Side-chain changes in an antibody Fv against Shewanella FliT

The site on FliT, a flagellar protein from Shewanella, is a mostly helical surface where nonpolar side chains lie among amides and charges of both signs. Covering such a surface strips water from oily and polar groups alike, and the chemical problem is to gain more from the first than is lost on the second. All structures and outcomes here are computed predictions, and none comes from an experiment.

Target sequence: MKQLSEKNLQIEELLKNIDNTPSENESSDELVSNLLVLIGERQILLDNLKFEDEETERKMLEQQISIGKVFEQKVIALQKHIQSLLQARKKNQRQINVYQSIDSNK

Starting Fv: VH: QITLKESGPTLVKPTQTLTLTCTFSGFSLSTSRVVASWIRQPPGKALEWLASIDFFDNKYNNPSLKSRLTVTKDTSKNQVVLTMTNMDPVDTATYYCARARLFLGGISGFDVWGQGTLVTVSS VL: DIQMTQSPSSLSTSVGDRVTITCRASQGISYSLAWYQQKPGKAPKLLIYAASFLHSGVASRFSGSGSGTDFTFTISSLQPEDVATYFCQQYYNNVRTFGQGTKLEIK

Here is the predicted structure of the unmutated complex.
């Protein structure tokens, strides 16, 4: 539980850093790559959690699903933002395939 | 390696009740956060979701078939069982079990499927 | 009950061509959409979840986009091994529904 809460906080902080970094900046690609790693680590922690009873498990899993939904929406918004910037820069575009591999690190 | 295997009769007479069992290997239904589901496909036709049971034992049935379907879970045997009443020749299909796991924004698509079992409903 | 309508029902194109398949939901499903590939005689295989996320081990030529009611599945450059039927599937609520499928063939 404590490790999972710390992981959620790390992801939240990374998402704030991504929000404050222009998407054309090279460090944006590194921040997104790190996000994918942290999401994978969160999943491992969640899969390995043990609970004493079903009521406690239910409450905790519902909270984690709610948190995960917020993370999912932010990751999807990042994909749309980058695609929009690439379309606006027709003459000097670089191909970015970062988000197509979000599940490949598992 | 995670595998799902369907077992049960391959031939059923009209009006009989079909019982299919899905056996899970490589992970535990008692400790894993998955949704187990049954999906069928008539020969040459589309996939049709039938029923699901989640890790809290909540059960969900296809509304068009819900009175005919019962899904149960036996964690001690690592199995999920589908019962479908009043079988008819139109129910001839390949029956799959599949799982969806808890991930990021909740329960997602079916990432592991059984090989399927053809059930023929005929006199 | 959320209906999923795929287009086209079948498609025949050449190796190397870009393939586009669409899926429309009868009501908003946010991003809760998956795409599956099914080869003859085999169980479906998950390709894409959450409308745009590539499942582990899936080739990068596959992609998905869209939200709400309108979704697109794309193969950037068709390969011979991509001959299959493709299905979309919503998982927005506890009732899961599939599109009717798109059969993809090579000319």
């Amino acid at each position: 539980m404590k490790q999972l809460s710390e992981k959620n906080l790390q992801i939240e902080e990374l998402l704030k850093n991504i929000d404050n970094t222009p998407s054309e900046n090279e460090s944006s690609d590194e921040l997104v790559s790190n996000l994918l790693v942290l999401i994978g680590e969160r999943q491992i922690l969640l899969d390995n959690l043990k609970f004493e009873d079903e009521e406690t498990e239910r409450k905790m899993l519902e909270q984690q699903i709610s948190i995960g939904k917020v993370f999912e929406q932010k990751v999807i918004a990042l994909q749309k933002h980058i695609q929009s910037l690439l379309q606006a820069r027709k003459k000097n575009q670089r191909q970015i395939n970062v988000y197509q591999s979000i599940d490949s690190n598992k | 390696q995670i595998t799902l295997k369907e077992s049960g009769p391959t031939l059923v007479k009209p009006t009989q009740t079909l019982t299919l069992t899905c056996t899970f290997s490589g992970f535990s239904l008692s400790t894993s956060r998955v949704v187990a589901s049954w999906i069928r496909q008539p020969p040459g036709k589309a996939l049709e979701w039938l029923a699901s049971i989640d890790f809290f034992d909540n059960k969900y049935n296809n509304p068009s078939l819900k009175s005919r379907l019962t899904v149960t879970k036996d964690t001690s045997k690592n199995q999920v069982v589908l019962t479908m009443t009043n079988m008819d020749p139109v129910d001839t299909a390949t029956y799959y079990c599949a799982r969806a796991r808890l991930f990021l924004g909740g329960i997602s698509g079916f990432d592991v499927w059984g090989q399927g079992t053809l059930v023929t409903v005929s006199s | 009950d959320i209906q999923m309508t795929q287009s086209p029902s079948s498609l025949s194109t050449s190796v190397g061509d870009r393939v586009t398949i669409t899926c429309r939901a009868s009501q908003g499903i946010s991003y809760s959409l998956a795409w599956y590939q099914q080869k003859p005689g085999k169980a479906p295989k998950l390709l894409i979840y959450a409308a745009s996320f590539l499942h582990s081990g899936v080739a990068s030529r596959f992609s998905g986009s869209g939200s709400g009611t309108d979704f697109t599945f794309t193969i950037s450059s068709l390969q011979p091994e991509d001959v299959a039927t493709y299905f979309c599937q919503q998982y927005y609520n506890n009732v899961r529904t599939f599109g009717q499928g798109t059969k993809l063939e090579i000319k």

Binder residues are marked heavy or light and numbered sequentially along each chain, not by an antibody scheme. Each candidate is made from, and compared with, the reference, meaning the best design so far.

Candidate 1. The model suggests that heavy L102F leaves affinity for FliT far lower than before. In the reference, this CDR-H3 leucine rests against target L46 and I65, and its backbone hydrogen-bonds to target Q43. The candidate cannot be placed reliably, so its contacts are unknown. Phenylalanine is still nonpolar, but the larger, rigid ring may be hard to accommodate in the starting design's interface. The leucine stays.

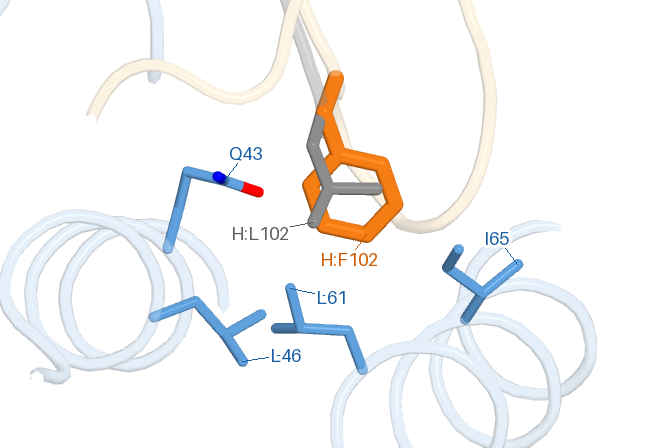
Heavy L102F, with the old side chain in gray, the new one in orange, and target Q43, L46, L61 and I65 in blue. Each close-up shows one of several predicted models, with close polar atoms joined by dashes; the description keeps to bonds found in a majority of the models.

Candidate 2. Relative to the reference, heavy R33V is predicted to disfavor complex formation. This CDR-H1 arginine forms a salt bridge with target E57, hydrogen-bonds to the backbone of target D47 and L49, and lies against target L61. The valine variant has no dependable bound structure. A short hydrocarbon side chain offers neither reach nor hydrogen bonding, which plausibly accounts for the loss. The change is dropped.

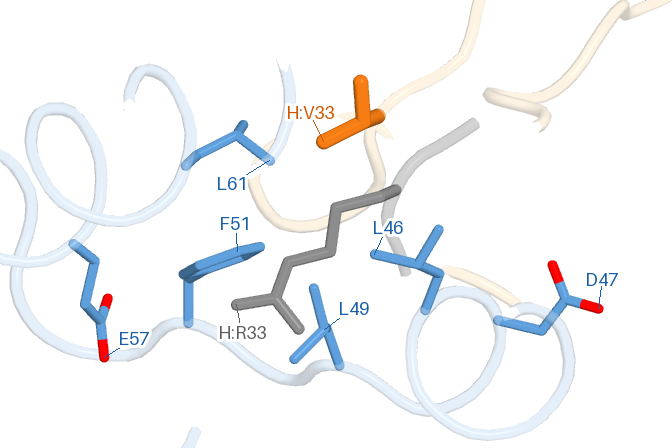
Heavy R33V with target D47, L49, E57 and L61.

Candidate 3. The computed outcome of heavy F56E for engagement of the target is a large loss. The CDR-H2 phenylalanine covers target R58 and L61, while the model gives no trustworthy arrangement for the glutamate variant. Although a carboxylate could in principle pair with that arginine, losing the ring and placing a charge beside a leucine probably costs much more. The reference is unchanged.

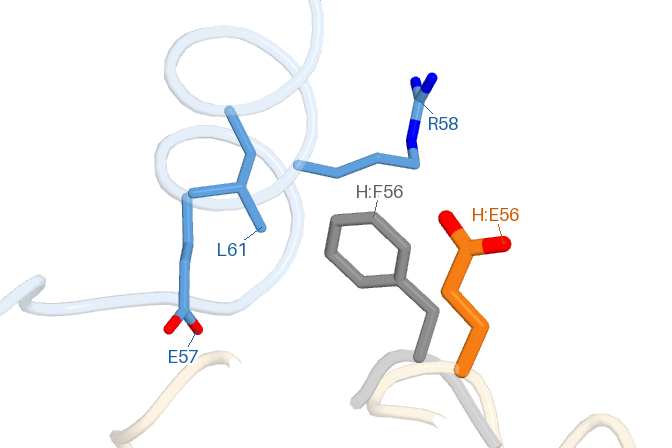
Heavy F56E with target E57, R58 and L61.

Candidate 4. With heavy L104D, the binder is predicted to underperform the reference by a wide margin. This CDR-H3 leucine sits against target G68, F71 and E72, where the glycine leaves room on the helix surface. How the aspartate variant would sit is uncertain. It likely fills that space poorly and brings a negative charge close to target E72. The leucine is retained.

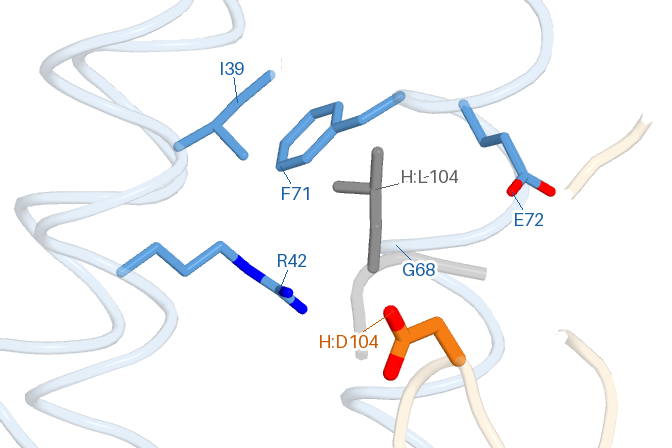
Heavy L104D laid onto the earlier design's pose, with target G68, F71 and E72.

Candidate 5. The light F53Y variant is expected to bind the target less well. In CDR-L2, the phenylalanine contacts target V75, I76 and Q79. Tyrosine adds only a hydroxyl, which may be costly to take out of water beside the valine and isoleucine, though the modelled complex is too uncertain to confirm this. The change is not kept.

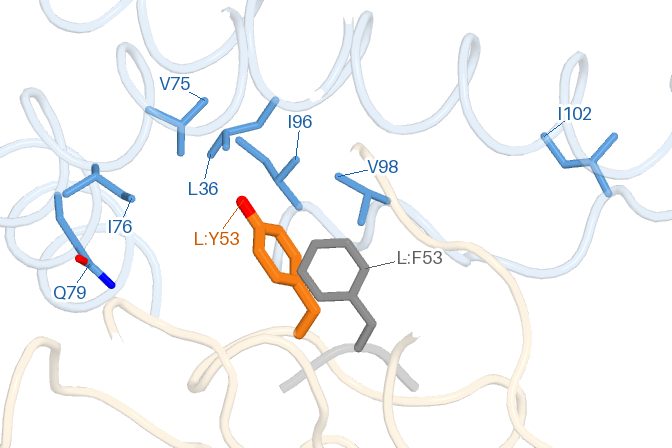
Light F53Y with target V75, I76 and Q79.

Candidate 6. According to the model, heavy F55E leaves affinity much lower than before. This CDR-H2 ring leans on target L61, as do heavy R33 and F56. No reliable placement emerges with glutamate. A reasonable inference is that the target leucine needs a nonpolar cover, which a strongly hydrated carboxylate cannot give. The starting design remains the reference.

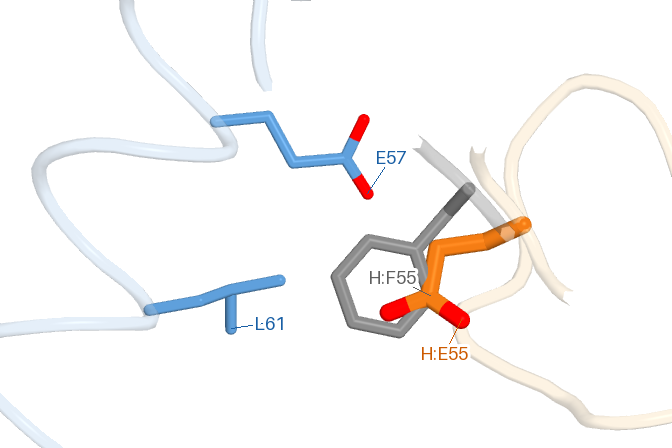
Heavy F55E with target E57 and L61.

Candidate 7. Compared with the reference, light S32D is predicted to favor complex formation. The CDR-L1 serine has no consistent contact with FliT, whereas the aspartate forms a salt bridge with target K69. It also comes near the like charge of target E72, but the attraction appears to outweigh that repulsion. The change is carried forward, and this candidate becomes the reference.

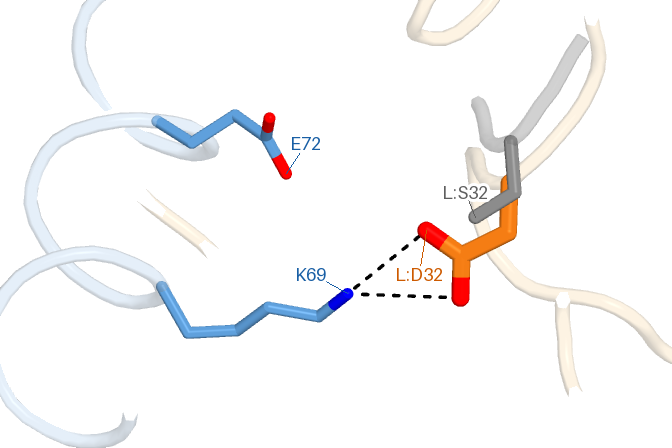
Light S32D with target K69 and E72.

Candidate 8. For engagement of the target, the modelled outcome of heavy N58D is an improvement. The CDR-H2 asparagine only grazes target R58, and the aspartate makes a salt bridge with it. Since the two side chains are nearly the same shape, the added charge is the likely cause. A backbone hydrogen bond also appears between light L54 and target N97. The new reference carries both light S32D and heavy N58D.

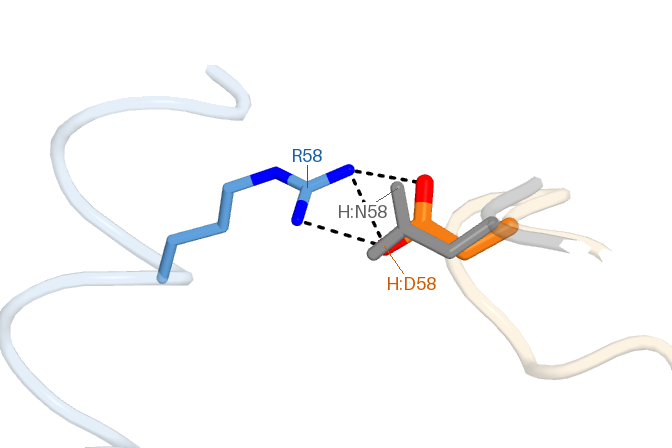
Heavy N58D with target R58.

Candidate 9. Carrying heavy R101N, the binder underperforms the reference in the prediction. This CDR-H3 arginine pairs with target D103 in the starting design, but in the current reference it only brushes target I102 and D103. Asparagine makes no lasting contact. So small a difference in contacts does not explain the loss well, although longer-range attraction to the target aspartate may matter. The arginine stays.

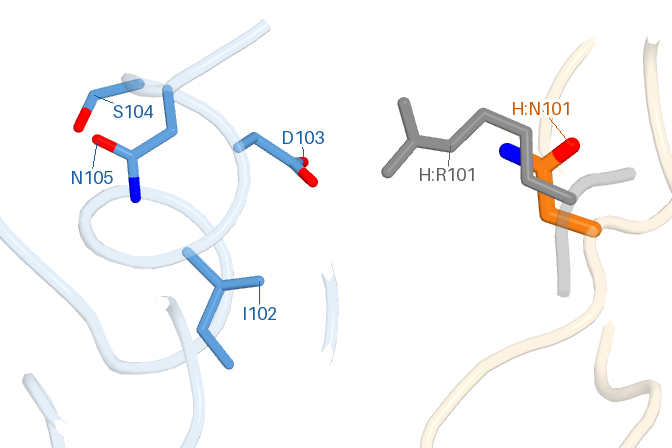
Heavy R101N with target I102, D103, S104 and N105.

Candidate 10. Made from the current reference, the heavy F56E variant is predicted to bind far more weakly. The ring here spans target E54, E57, R58 and L61, and the glutamate variant again yields no credible complex. Besides giving up that packing, it would probably put a negative charge near two target glutamates. The salt bridges added elsewhere do not rescue the change, and it is discarded.

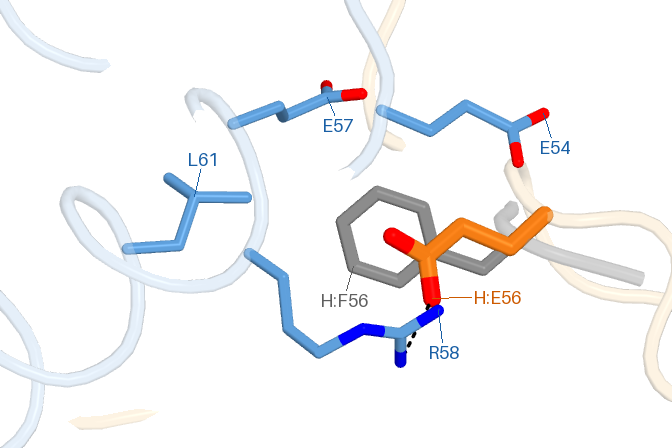
Heavy F56E with target E54, E57, R58 and L61.

Candidate 11. The model suggests that light F53R leaves affinity about where it was. Phenylalanine touches target V75, I76, Q79 and Y99, while arginine finds no steady partner. Packing is also lost between heavy F103 and target I102, heavy L104 and target F71, and light Y49 and target Y99. The contacts do not explain why this is tolerated, but the ring appears dispensable. The reference stands.

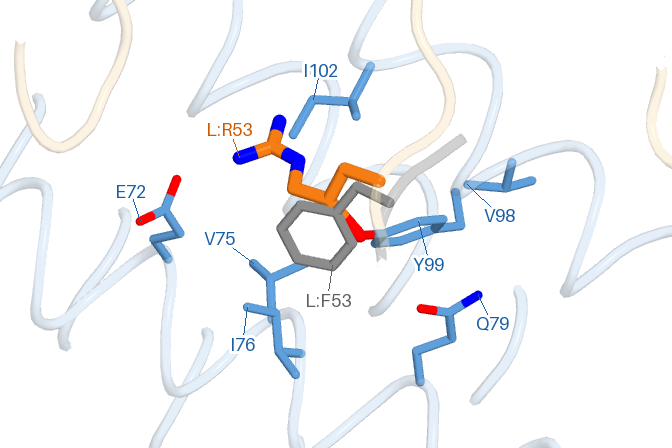
Light F53R with target V75, I76, Q79 and Y99.

Candidate 12. Relative to the reference, heavy L102V seems to leave modelled complex formation largely unaffected. Leucine now contacts target L61 and I65, and valine keeps the latter along with the backbone hydrogen bond to target Q43. Elsewhere, light A50 and F53 gain contact with target E72, and light L54 loses its backbone bond to target N97. A smaller nonpolar residue appears sufficient here, but the change is not adopted.

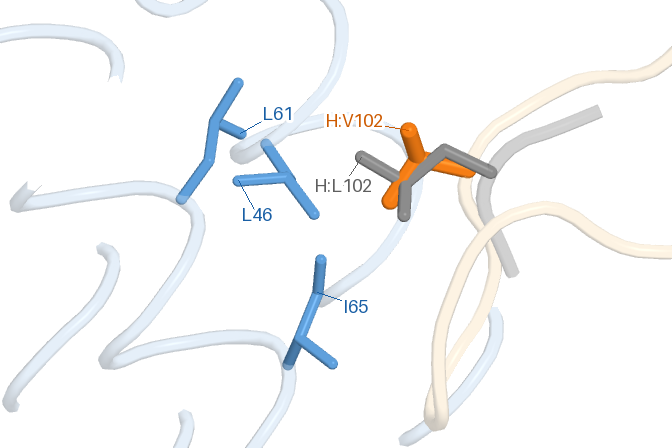
Heavy L102V with target L46, L61 and I65.

Candidate 13. The predicted outcome of heavy R33Y is essentially no change in engagement. Arginine bridges to target E57, bonds to the backbone of target L46 and L49, and touches target L61. Tyrosine instead hydrogen-bonds to target E57 and lies against both it and L61. Heavy L102 gains contact with target L46, while heavy L104 loses target F71 and light L54 loses its bond to target N97. Unlike valine, tyrosine has reach and a hydrogen-bond donor, which may be why it can stand in. The reference keeps arginine.

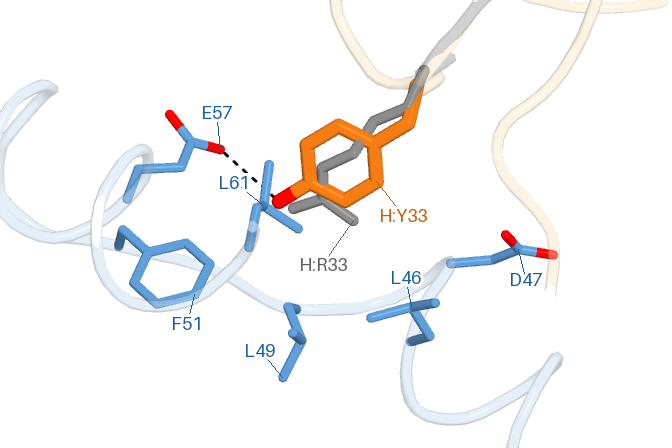
Heavy R33Y with target L46, L49, E57 and L61.

Candidate 14. With light Y31E, the binder is computed to perform much like the reference. The CDR-L1 tyrosine lies along target Q73 and I76, and glutamate retains only the isoleucine contact. Heavy R101 gains a hydrogen bond to the backbone of target D103. Backbone bonds from heavy G105 to target K69 and from light L54 to target N97 disappear, as does the contact of light Y49 with target Y99. The ring at light 31 seems not to be essential, but the change is not carried forward.

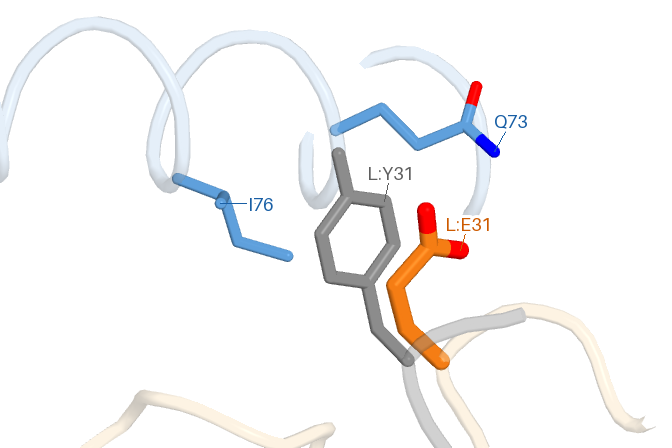
Light Y31E with target Q73 and I76.

Candidate 15. The light S56I variant is expected to bind about as well as the reference. The CDR-L2 serine touches target Q100, whereas isoleucine has no consistent contact and the binder shifts on the target. Light F53 gains target E72, but heavy F103 loses target I102, light Y49 loses target Y99, and light L54 loses its bond to target N97. The extra nonpolar surface apparently finds nothing to cover. The serine stays.

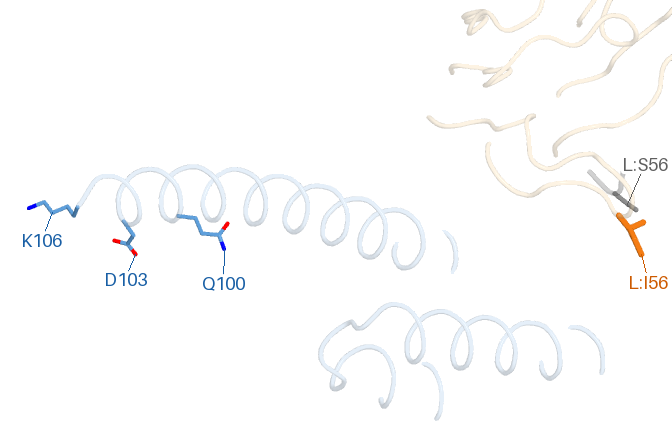
Light S56I with target Q100, D103 and K106.

Candidate 16. The model indicates that heavy F56L leaves affinity lower than before. Leucine preserves the ring's contacts with target E54, E57 and R58 but no longer reaches target L61. Together with the larger losses for glutamate, this suggests that the position needs both nonpolar character and enough size to extend over that target leucine. The phenylalanine is retained.

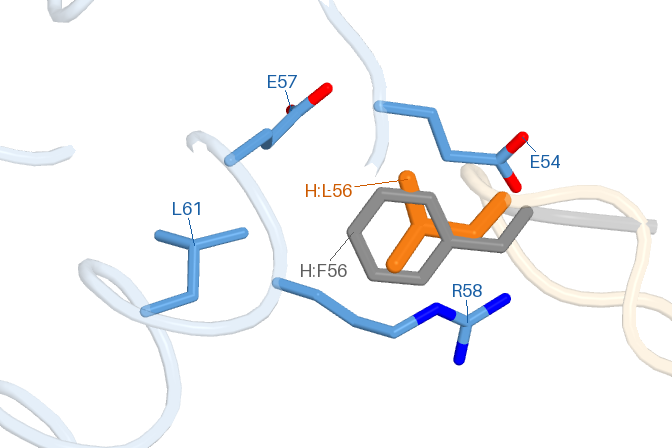
Heavy F56L with target E54, E57, R58 and L61.

Candidate 17. Against the reference, light F53L is predicted to favor complex formation. Leucine keeps the contacts with target V75 and I76 and gives up those with target Q79 and Y99. Light A50 comes against target E72, and light L54 loses its backbone bond to target N97. With tyrosine worse and arginine neutral, one reading is that an aromatic ring offers no advantage here and a compact aliphatic group fits the patch more easily. This candidate becomes the reference.

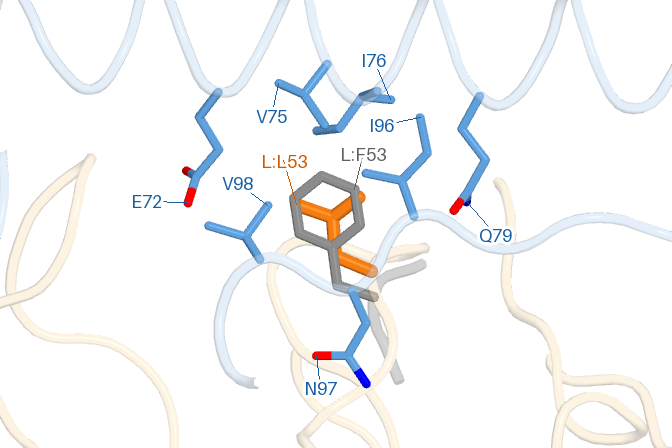
Light F53L with target E72, V75, I76 and Q79.

Candidate 18. With heavy L102F in this background, the binder is predicted to perform like the reference. Phenylalanine keeps the leucine's backbone hydrogen bond to target Q43 and its packing with target L61 and I65, and also reaches target L46. The same change is a large loss in candidate 1, so its effect seems to depend on the rest of the interface, although no single intervening change can be credited. The leucine stays.

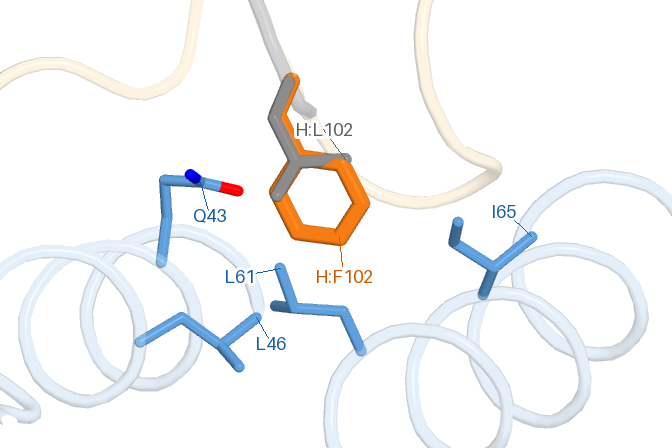
Heavy L102F with target Q43, L46, L61 and I65.

The best design overall is candidate 17, which combines light S32D, heavy N58D and light F53L. It is predicted to bind far better than the starting Fv, and its interface is modelled with confidence.

Final Fv: VH: QITLKESGPTLVKPTQTLTLTCTFSGFSLSTSRVVASWIRQPPGKALEWLASIDFFDDKYNNPSLKSRLTVTKDTSKNQVVLTMTNMDPVDTATYYCARARLFLGGISGFDVWGQGTLVTVSS VL: DIQMTQSPSSLSTSVGDRVTITCRASQGISYDLAWYQQKPGKAPKLLIYAASLLHSGVASRFSGSGSGTDFTFTISSLQPEDVATYFCQQYYNNVRTFGQGTKLEIK

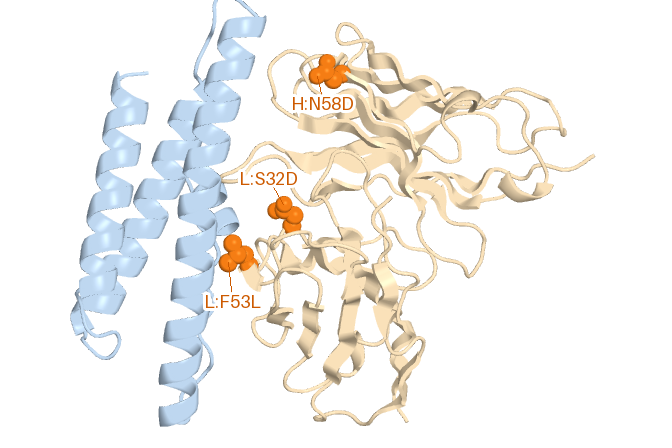
The whole final complex, with FliT in pale blue, the binder in pale orange, and the side chains from light S32D, heavy N58D and light F53L as orange spheres.

The predictions favor a binder that covers the nonpolar parts of FliT with its heavy-chain loops. Heavy F55 and F56 lie over target L61, and heavy L104 fits beside target G68 and F71. Acidic replacements at these positions are the clearest thing to avoid, and at heavy 56 even leucine falls short of the ring. Heavy 102 bonds to target Q43 through its backbone and accepts other nonpolar side chains in the improved backgrounds, with leucine the safest choice. Heavy 33 does better with a long hydrogen-bond donor toward target E57, either arginine or tyrosine, than with valine. Heavy 101 does better with arginine than asparagine.

Around that core, the predictions favor aspartate where a little-used position faces a positive charge: light 32 opposite target K69, and heavy 58 opposite target R58. At light 53, leucine is the preferred partner for target V75 and I76, and tyrosine is best avoided. Light 31 and light 56 tolerate the changes tried without benefiting. Overall, the model rewards charge pairs that are added beside the nonpolar contacts and leave those contacts intact.